# Fitting an antibody to a phycobilisome protein

A phenylalanine near the start of a helix stood at the centre of the binding site, with loops from both antibody chains gathered around it. It belonged to the target, a phycobilisome protein from Cyanobacteriota. All structures and outcomes described here were computed, so however plausible, they remain unmeasured predictions.

Target sequence: MTEPIPPITLPPSENPQLEGQWLQQRLLRWLDTEFIPEAVNQMIAQRAAQIFMRQRMEGENDLGSLVIAIVTEMQSFDFSKSFYGEFAIANAVSDLLLESLGIDRCCGQ

Starting antibody Fv: VH: QVQLQQSGPRLVRPSQTLSLTCAISGDSITRSLIAWSWIRQSPSRGLEWLGRTIYLDKWRNDYAVSVKSRITVNPDTSRNQFTLQLNSVTPEDTALYYCAREGVLANAFDIWGQGTLVTVSS VL: QSALTQPASVSGSPGQSITISCTGTSSEFRRKNSVSWYQQHPDKAPKVLLYEVSKRPSGVSSRFSGSKSGNTASLTISGLQAEDQADYHCSSLGPKDLMVFGGGTKLTVL

Backbone model:
């Protein structure tokens, strides 16, 4: 049975702004390497990181809630010039966060 | 235990609307990060994802390009069920139709309905 | 026409290992963890075998394993048994969050 993301709580953020900058850089790298560099990739990474940073500043540490916020708020982002959609972006963010915590998501990452 | 129970007519005439219902037990249609999908199967096309409905801050639908002009998936929270409507059917829409629970982060279908064979014929 | 390419059929003898491939274009399939596999016996609904490339749901035998390299995902069945005779389907998250399926593979146990 496939489950939603396991209930994981991130440690409280010591520096949400630095976390956001890290996420933006790593997500941009992911976007540019998983397919091709698209001009819109910078805006996608920036928007996802801004959503994440705001949630962390507001005290949201539950991984599932952070992912829901990204999917939900990026519905307003114009993906017309992108290969991706917000589900793919939220999945990539989840993987990057789990990797940064040393939580191993099995094979094919 | 989560179960999906399908219902609907098995014979539809060309140019009419195919309508199917999928009733959910053991789970909520508004469950977070879960979408509710329709998939069909025919010998010539194999499995074909048709579309989904998902509750985020409101209901959102996504549809396969091949059917986007003809398809509607409607959630019904009061009955905990969702429907497929496919307009203007032709014999090429003859297929075995499944509803399925879709994990949108896992990108997988973990619970399937029993299947409904729909024949489109004069 | 399916977006993901699978062989139409494969066969093996009891006790052998077999591998079923699922190949996409580089743009549609290179995402790390979006691949899933389904087993379908005649007249039955598909049943998820693997998700996120290689994860097994509870109740799925460890004889089923998955991997992905480049544009090709693989389902491997070790210790082949008669009840493994079925159709096998791959699926992935395609462009714009639209889901896609492979064409399916019929496994015959000789």
């Amino acid at each position: 049975m496939t489950e939603p993301i396991p209930p994981i709580t991130l440690p409280p953020s010591e520096n949400p702004q630095l976390e956001g900058q890290w996420l933006q850089q790593r997500l941009l790298r992911w976007l540019d390497t998983e397919f091709i560099p698209e001009a819109v990739n910078q805006m996608i990474a920036q928007r996802a990181a801004q959503i994440f940073m705001r949630q962390r500043m507001e005290g949201e540490n539950d991984l599932g809630s952070l992912v829901i916020a990204i999917v939900t708020e990026m519905q307003s982002f114009d993906f017309s010039k992108s290969f991706y959609g917000e589900f793919a972006i939220a999945n990539a963010v989840s993987d990057l966060l789990l990797e940064s915590l040393g939580i191993d998501r099995c094979c094919g990452q | 235990q989560v179960q999906l129970q399908q219902s609907g007519p098995r014979l539809v005439r060309p140019s009419q609307t195919l309508s199917l219902t999928c009733a959910i037990s053991g789970d909520s249609i508004t469950r977070s990060l879960i979408a509710w999908s329709w998939i069909r199967q025919s010998p010539s096309r194999g499995l074909e994802w048709l579309g989904r409905t998902i509750y985020l801050d409101k209901w959102r639908n996504d549809y396969a390009v091949s059917v986007k002009s003809r398809i509607t998936v409607n959630p019904d929270t009061s009955r905990n069920q969702f429907t497929l409507q496919l307009n203007s059917v032709t014999p090429e829409d003859t297929a075995l139709y499944y509803c399925a629970r879709e994990g949108v982060l896992a990108n997988a279908f973990d619970i399937w309905g029993q299947g409904t064979l729909v024949t489109v014929s004069s | 026409q399916s977006a993901l390419t699978q062989p139409a059929s494969v066969s093996g003898s009891p006790g052998q290992s077999i591998t079923i491939s699922c190949t996409g274009t580089s743009s549609e399939f290179r995402r790390k963890n979006s691949v899933s596999w389904y087993q379908q016996h005649p007249d039955k609904a598909p049943k998820v075998l693997l998700y996120e490339v290689s994860k097994r749901p509870s109740g799925v035998s460890s004889r089923f394993s998955g991997s992905k390299s480049g544009n090709t995902a693989s389902l491997t069945i070790s210790g082949l048994q008669a009840e493994d005779q079925a159709d096998y389907h791959c699926s992935s998250l395609g462009p714009k969050d639209l889901m896609v399926f492979g064409g399916g593979t019929k496994l015959t146990v000789l």

Numbering runs sequentially along each chain. Antibody residues are marked heavy-chain or light-chain, and all others belong to the target.

The central residue, Phe87, was flanked by a hydrophobic patch around Val67 and Ile68 and by a loop bearing Phe83. A script made each variant from the best design so far, called the parent sequence.

## The amino terminus and the Phe83 flank

Aspartate in place of heavy-chain Ala106 rendered the antibody neither more nor less potent in predicted binding, and the parent sequence stood. Alanine had grazed Thr2, and aspartate merely grazed Met1, apparently finding no useful partner for its charge.

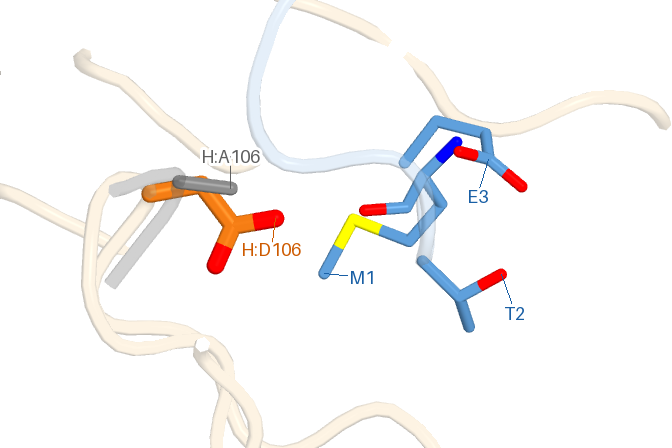
Aspartate (orange) in place of heavy-chain Ala106 (gray), with target Met1, Thr2 and Glu3 (blue). Only one of the repeated predictions is pictured each time, with dashes for its possible hydrogen bonds; the text counts only contacts that most of the models share.

The next variant had phenylalanine in place of heavy-chain Leu33, threonine in place of light-chain Ser27 and leucine in place of light-chain Asp97. For predicted binding, the combination was severely detrimental, and no reliable complex emerged. Light-chain Asp97 had hydrogen-bonded to the backbone of Glu86, Phe87 and Ala88, which a leucine side chain cannot do. The new ring might also have crowded Val67 and Ile68.

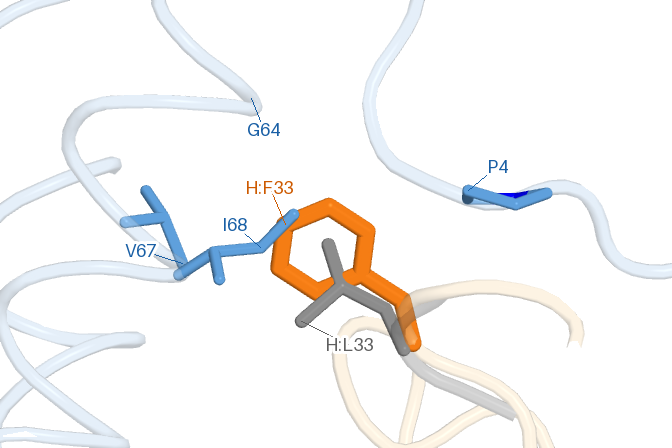
Phenylalanine in place of heavy-chain Leu33, laid onto the earlier pose beside target Val67 and Ile68.

With serine in place of light-chain Arg31, predicted binding went up, and this became the parent sequence. Arginine had only brushed Glu34, and serine brushed Trp30 and Glu34. Shedding a long, underused side chain may have helped, but the contacts did not explain the gain.

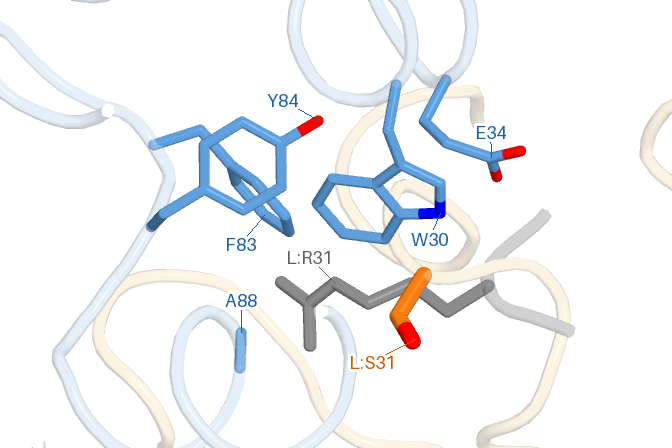
Serine in place of light-chain Arg31, near target Trp30 and Glu34.

Tryptophan in place of heavy-chain Ser32 was evaluated with tyrosines in place of light-chain Ser26 and light-chain Asp97. This antibody was predicted to bind far more weakly and could not be placed with confidence. The heavy-chain serine had skimmed Pro4 and Ile68, while the light-chain serine had rested on Phe35. Added bulk and loss of the aspartate's hydrogen bonds were both plausible causes.

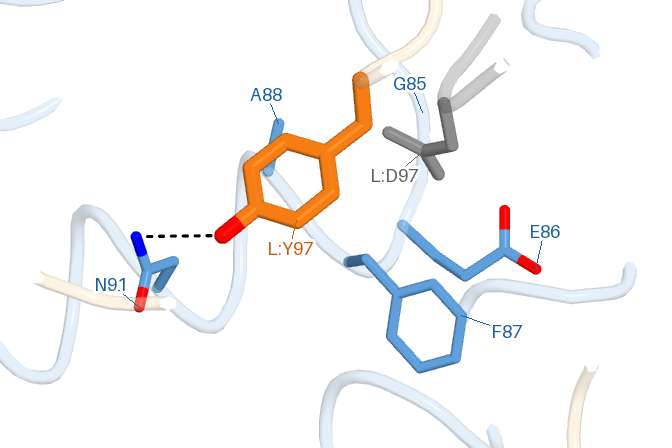
Tyrosine in place of light-chain Asp97, with target Glu86, Phe87 and Ala88.

## The hydrophobic patch around Ile68

The variant with isoleucine in place of heavy-chain Leu33 and tryptophan in place of light-chain Lys32 was expected to bind more avidly, and both replacements were kept. Isoleucine held Ile68 but gave up Ile5. Tryptophan lay loosely by Trp30 and Glu34, whereas lysine had pressed against Glu34. These sparser contacts left the improvement unexplained.

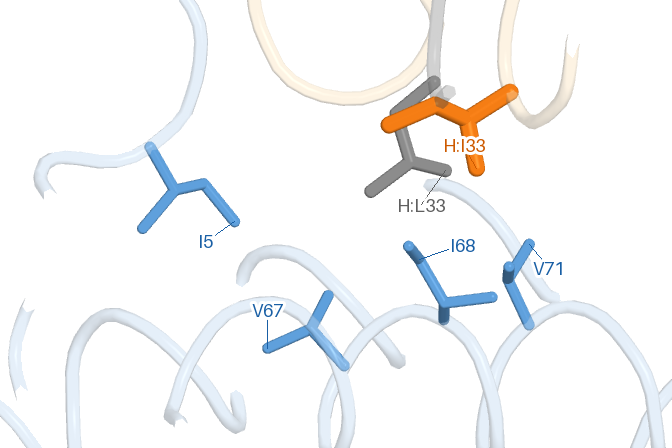
Isoleucine in place of heavy-chain Leu33, with target Ile5, Val67, Ile68 and Val71.

Leucine in place of heavy-chain Ile33, proline in place of heavy-chain Asn107 and glycine in place of light-chain Arg30 together rendered the antibody more potent in modelled binding, and all were carried forward. The restored leucine reached Ile5, Val67 and Val71 as well as Ile68. Proline gave up asparagine's hydrogen bond to Asn91, but the backbone of heavy-chain Val104 gained one, suggesting a favorably stiffened loop. Glycine surrendered arginine's packing against Glu34, Phe83 and Tyr84. The individual contributions could not be separated.

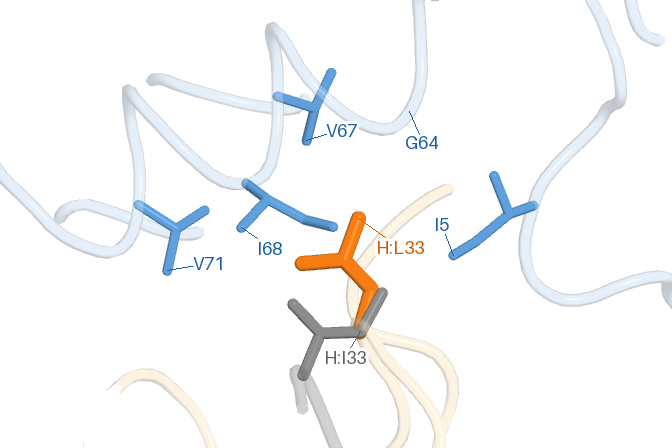
Leucine in place of heavy-chain Ile33, with target Ile5, Val67, Ile68 and Val71.

## The ends of the target chain

As far as predicted binding went, leucine in place of light-chain Lys55 was neutral and was not kept. Lysine had touched Cys106 while holding its positive charge near Arg105. Leucine lay against Arg105 instead, so any repulsion it relieved was probably minor.

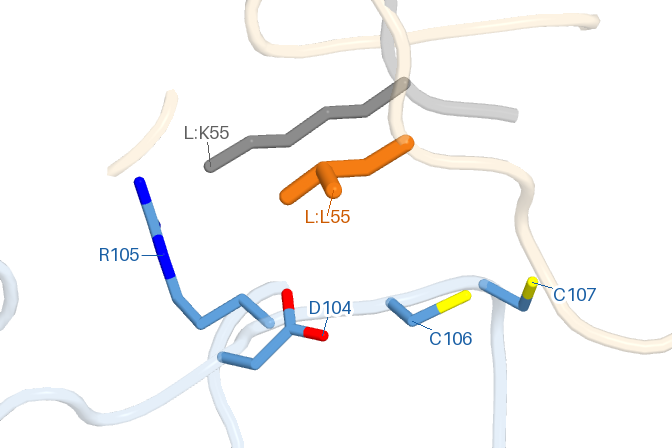
Leucine in place of light-chain Lys55, near target Arg105 and Cys106.

Valine in place of light-chain Ser58 left computed binding flat and the parent sequence unchanged. Serine had scarcely reached Met1, and valine made no lasting contact, as suited a peripheral position.

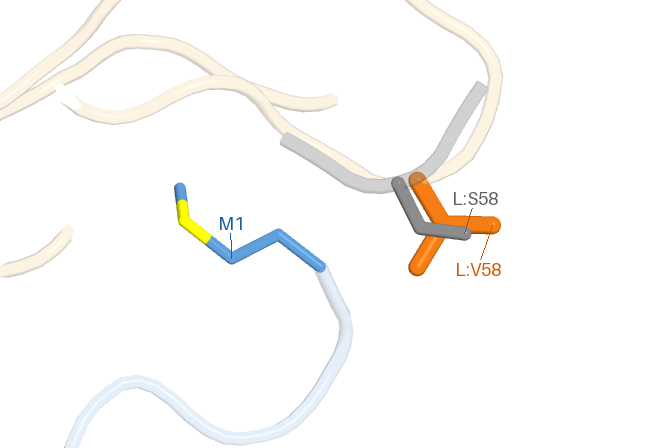
Valine in place of light-chain Ser58, with target Met1.

## The helix bearing Phe87 and Asn91

Proline in place of heavy-chain Ser32, lysine in place of heavy-chain Arg60 and methionine in place of heavy-chain Leu105 were evaluated together. This antibody was predicted to bind more strongly and became the parent sequence. Methionine kept leucine's contacts with Val67 and Asn91 and added Ile5 and Ala90, perhaps because its flexible, unbranched chain reached farther. Lysine preserved the salt bridge to Glu86 while shifting from Phe87 to Gln75, and proline only skimmed Ile68. Some packing elsewhere was lost, and no single replacement could claim the gain.

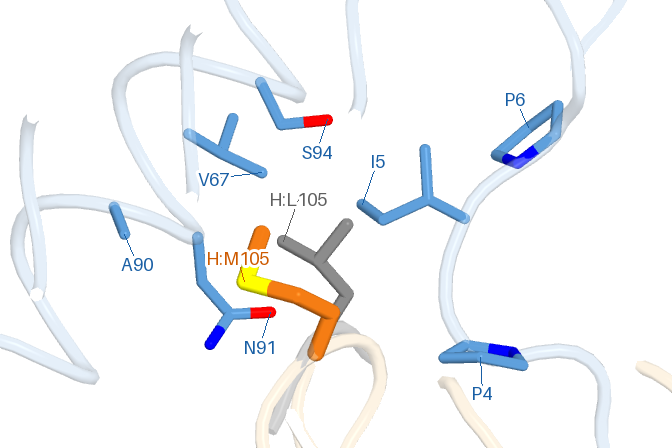
Methionine in place of heavy-chain Leu105, with target Ile5, Val67, Ala90 and Asn91.

The variant with isoleucine in place of light-chain Gly30 and methionine in place of light-chain Asp97 was expected to bind far less avidly. Its position on the target was uncertain. Glycine had hardly touched Phe83 and Tyr84, so suspicion fell mainly on losing the aspartate's hydrogen bonds, though isoleucine might also have strained its loop.

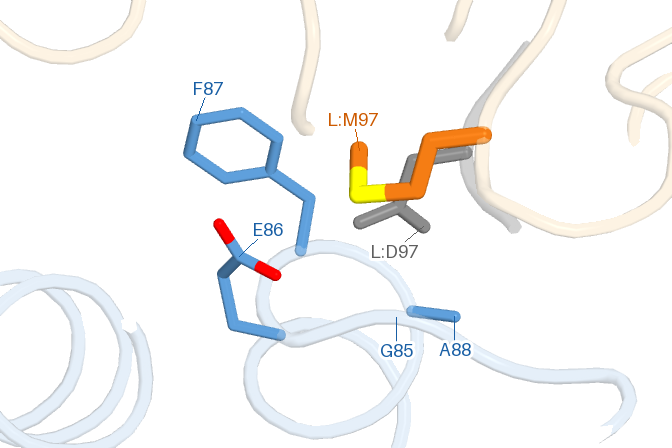
Methionine in place of light-chain Asp97, with target Gly85 through Ala88.

Isoleucine in place of heavy-chain Leu33, threonine in place of heavy-chain Arg52 and alanine in place of light-chain Glu28 rendered the antibody much less potent in predicted binding, with no dependable pose. The isoleucine had been tolerated earlier, and the glutamate had only brushed Phe83. The likeliest cause was therefore loss of the arginine, whose long side chain had lain against Phe87.

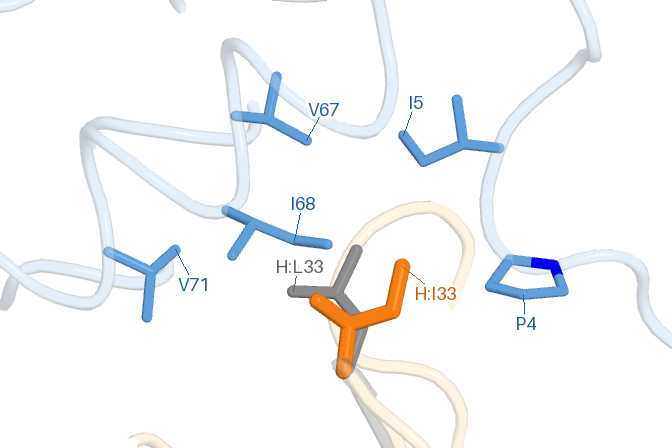
Isoleucine in place of heavy-chain Leu33, laid onto the earlier pose beside target Val67 and Ile68.

Next came leucine in place of heavy-chain Met105, glutamine in place of heavy-chain Ala106 and alanine in place of light-chain Gly30. For modelled binding, these were detrimental. Leucine missed Ala90, and the backbone hydrogen bond from heavy-chain position 106 to Asn91 disappeared. The new alanine's contact with Phe83 apparently did not compensate.

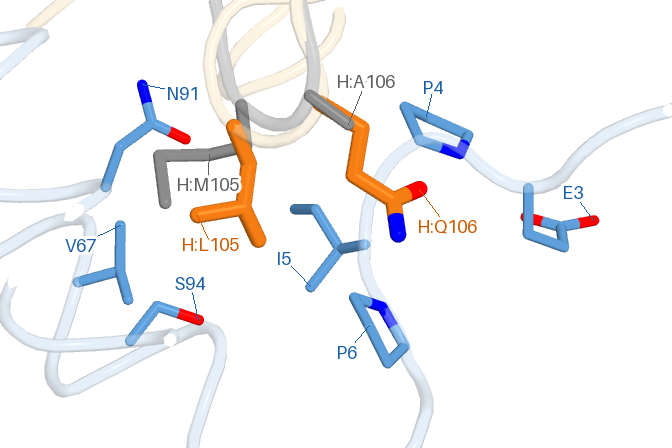
Leucine in place of heavy-chain Met105 and glutamine in place of heavy-chain Ala106, with target Ile5, Val67 and Asn91.

With leucine in place of heavy-chain Arg31 and tyrosine in place of heavy-chain Arg52, predicted binding went sharply down. Leucine lost only a glancing contact with Pro4. Tyrosine, although aromatic, scarcely met Phe87, while light-chain Leu93 also left that ring and heavy-chain Ala106 lost its bond to Asn91. This again suggested that heavy-chain Arg52 helped seat Phe87.

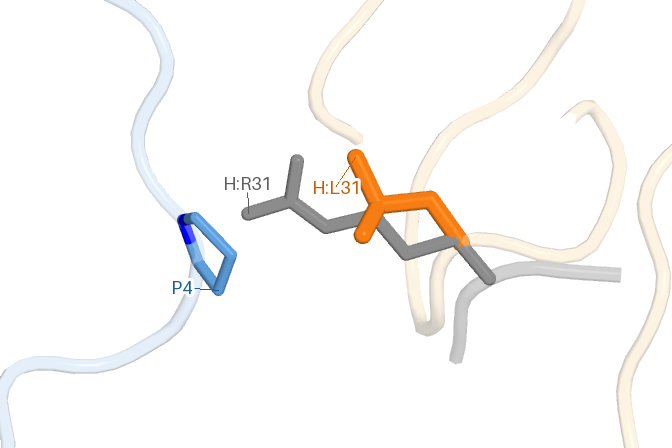
Leucine in place of heavy-chain Arg31, with target Pro4.

Leucine in place of heavy-chain Val104 was evaluated with arginine in place of light-chain Gly30. This antibody was computed to bind more weakly. Arginine reached Phe35, and leucine still met Phe87 but lacked valine's backbone bond to Asn91. Heavy-chain Ile54 lost Phe87, and both heavy-chain Leu56 and heavy-chain Asp57 lost Gln75, as though the larger leucine had wedged their loop away.

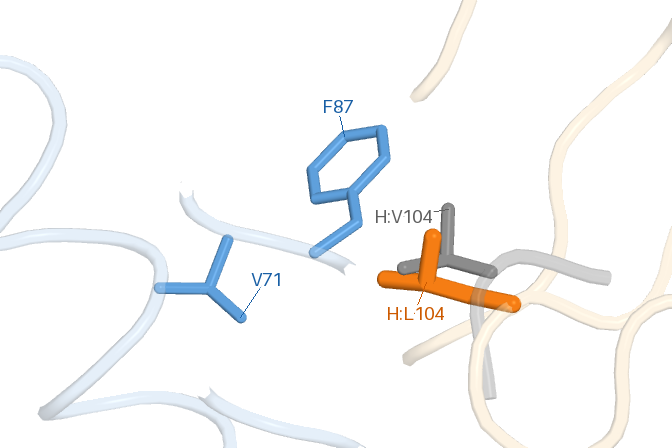
Leucine in place of heavy-chain Val104, with target Val71 and Phe87.

## The rim and the turn from Phe83 to Ala88

The variant with glutamine in place of heavy-chain Asp110, asparagine in place of light-chain Ser54 and methionine in place of light-chain Pro95 was expected to bind about as well as the parent sequence, which was retained. Glutamine preserved the contact with Thr2, and methionine that with Phe83. Serine's hydrogen bond to Gln109 vanished without evident net cost.

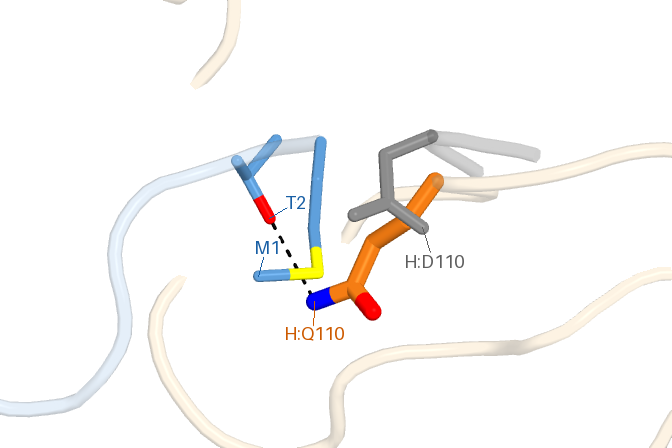
Glutamine in place of heavy-chain Asp110, with target Met1 and Thr2.

Leucine in place of heavy-chain Asp57 and glutamine in place of light-chain Asp97 rendered the antibody far less potent in computed binding. Leucine stayed against Thr72 but could not hydrogen-bond to Gln75. Glutamine bonded to Glu86 and the Phe87 backbone but missed Ala88, and the heavy-chain backbone bonds to Asn91 were rearranged. Either replacement could have been responsible.

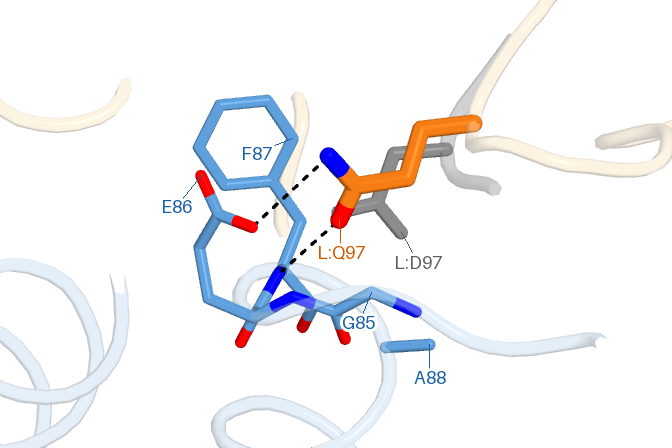
Glutamine in place of light-chain Asp97, with target Gly85 through Ala88.

Another variant combined tyrosine in place of light-chain Lys55, leucine in place of light-chain Pro95 and asparagine in place of light-chain Asp97. As far as predicted binding went, it was detrimental. Tyrosine spread across Arg105, Cys106 and Cys107, and leucine kept Phe83. Asparagine, despite matching aspartate in size and bonding to Glu86, lost Gly85 and the Ala88 bond. A helix's first turn exposes backbone NH groups, and a carboxylate probably capped these better than a neutral amide, even beside the negative Glu86.

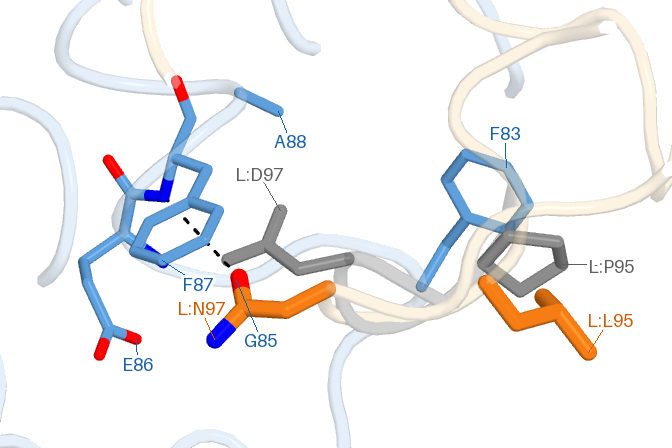
Asparagine in place of light-chain Asp97 and leucine in place of light-chain Pro95, with target Phe83 and Gly85 through Ala88.

## The whole interface

The best design was the variant that introduced heavy-chain Pro32, Lys60 and Met105. It had inherited heavy-chain Pro107 and light-chain Gly30, Ser31 and Trp32, and was predicted to bind far better than the starting antibody.

Final sequence: VH: QVQLQQSGPRLVRPSQTLSLTCAISGDSITRPLIAWSWIRQSPSRGLEWLGRTIYLDKWKNDYAVSVKSRITVNPDTSRNQFTLQLNSVTPEDTALYYCAREGVMAPAFDIWGQGTLVTVSS VL: QSALTQPASVSGSPGQSITISCTGTSSEFGSWNSVSWYQQHPDKAPKVLLYEVSKRPSGVSSRFSGSKSGNTASLTISGLQAEDQADYHCSSLGPKDLMVFGGGTKLTVL

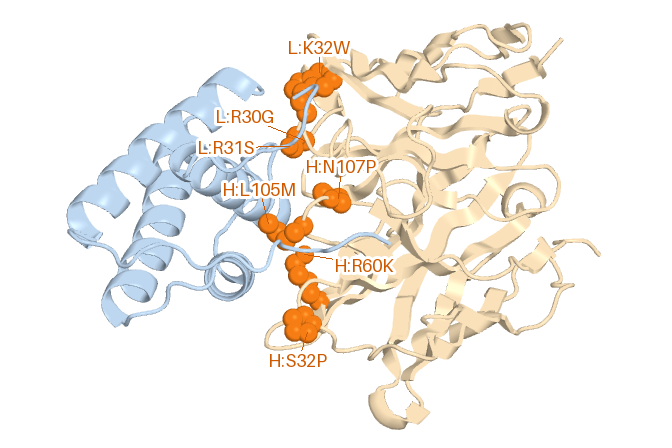
The final complex, with the target pale blue, the antibody pale orange and side chains that differ from the start as orange spheres.

The predictions favored aspartate at light-chain position 97, capping the helix at Glu86 through Ala88, and a long arginine at heavy-chain position 52 against Phe87. Every variant lacking either fared worse, although each also carried other replacements. Around Val67 they favored aliphatic or flexible hydrophobic side chains, with leucine at heavy-chain position 33 and methionine at heavy-chain position 105. Compact heavy-chain Val104 and heavy-chain Ala106 appeared to let the backbone reach Asn91, while heavy-chain Asp57 and a positive charge at heavy-chain position 60 served Gln75 and Glu86.

The predictions disfavored variants that removed the helix cap's charge, disturbed the packing around Phe87 or enlarged the small residues beside Asn91. Replacements facing the ends of the target chain brought no predicted gain.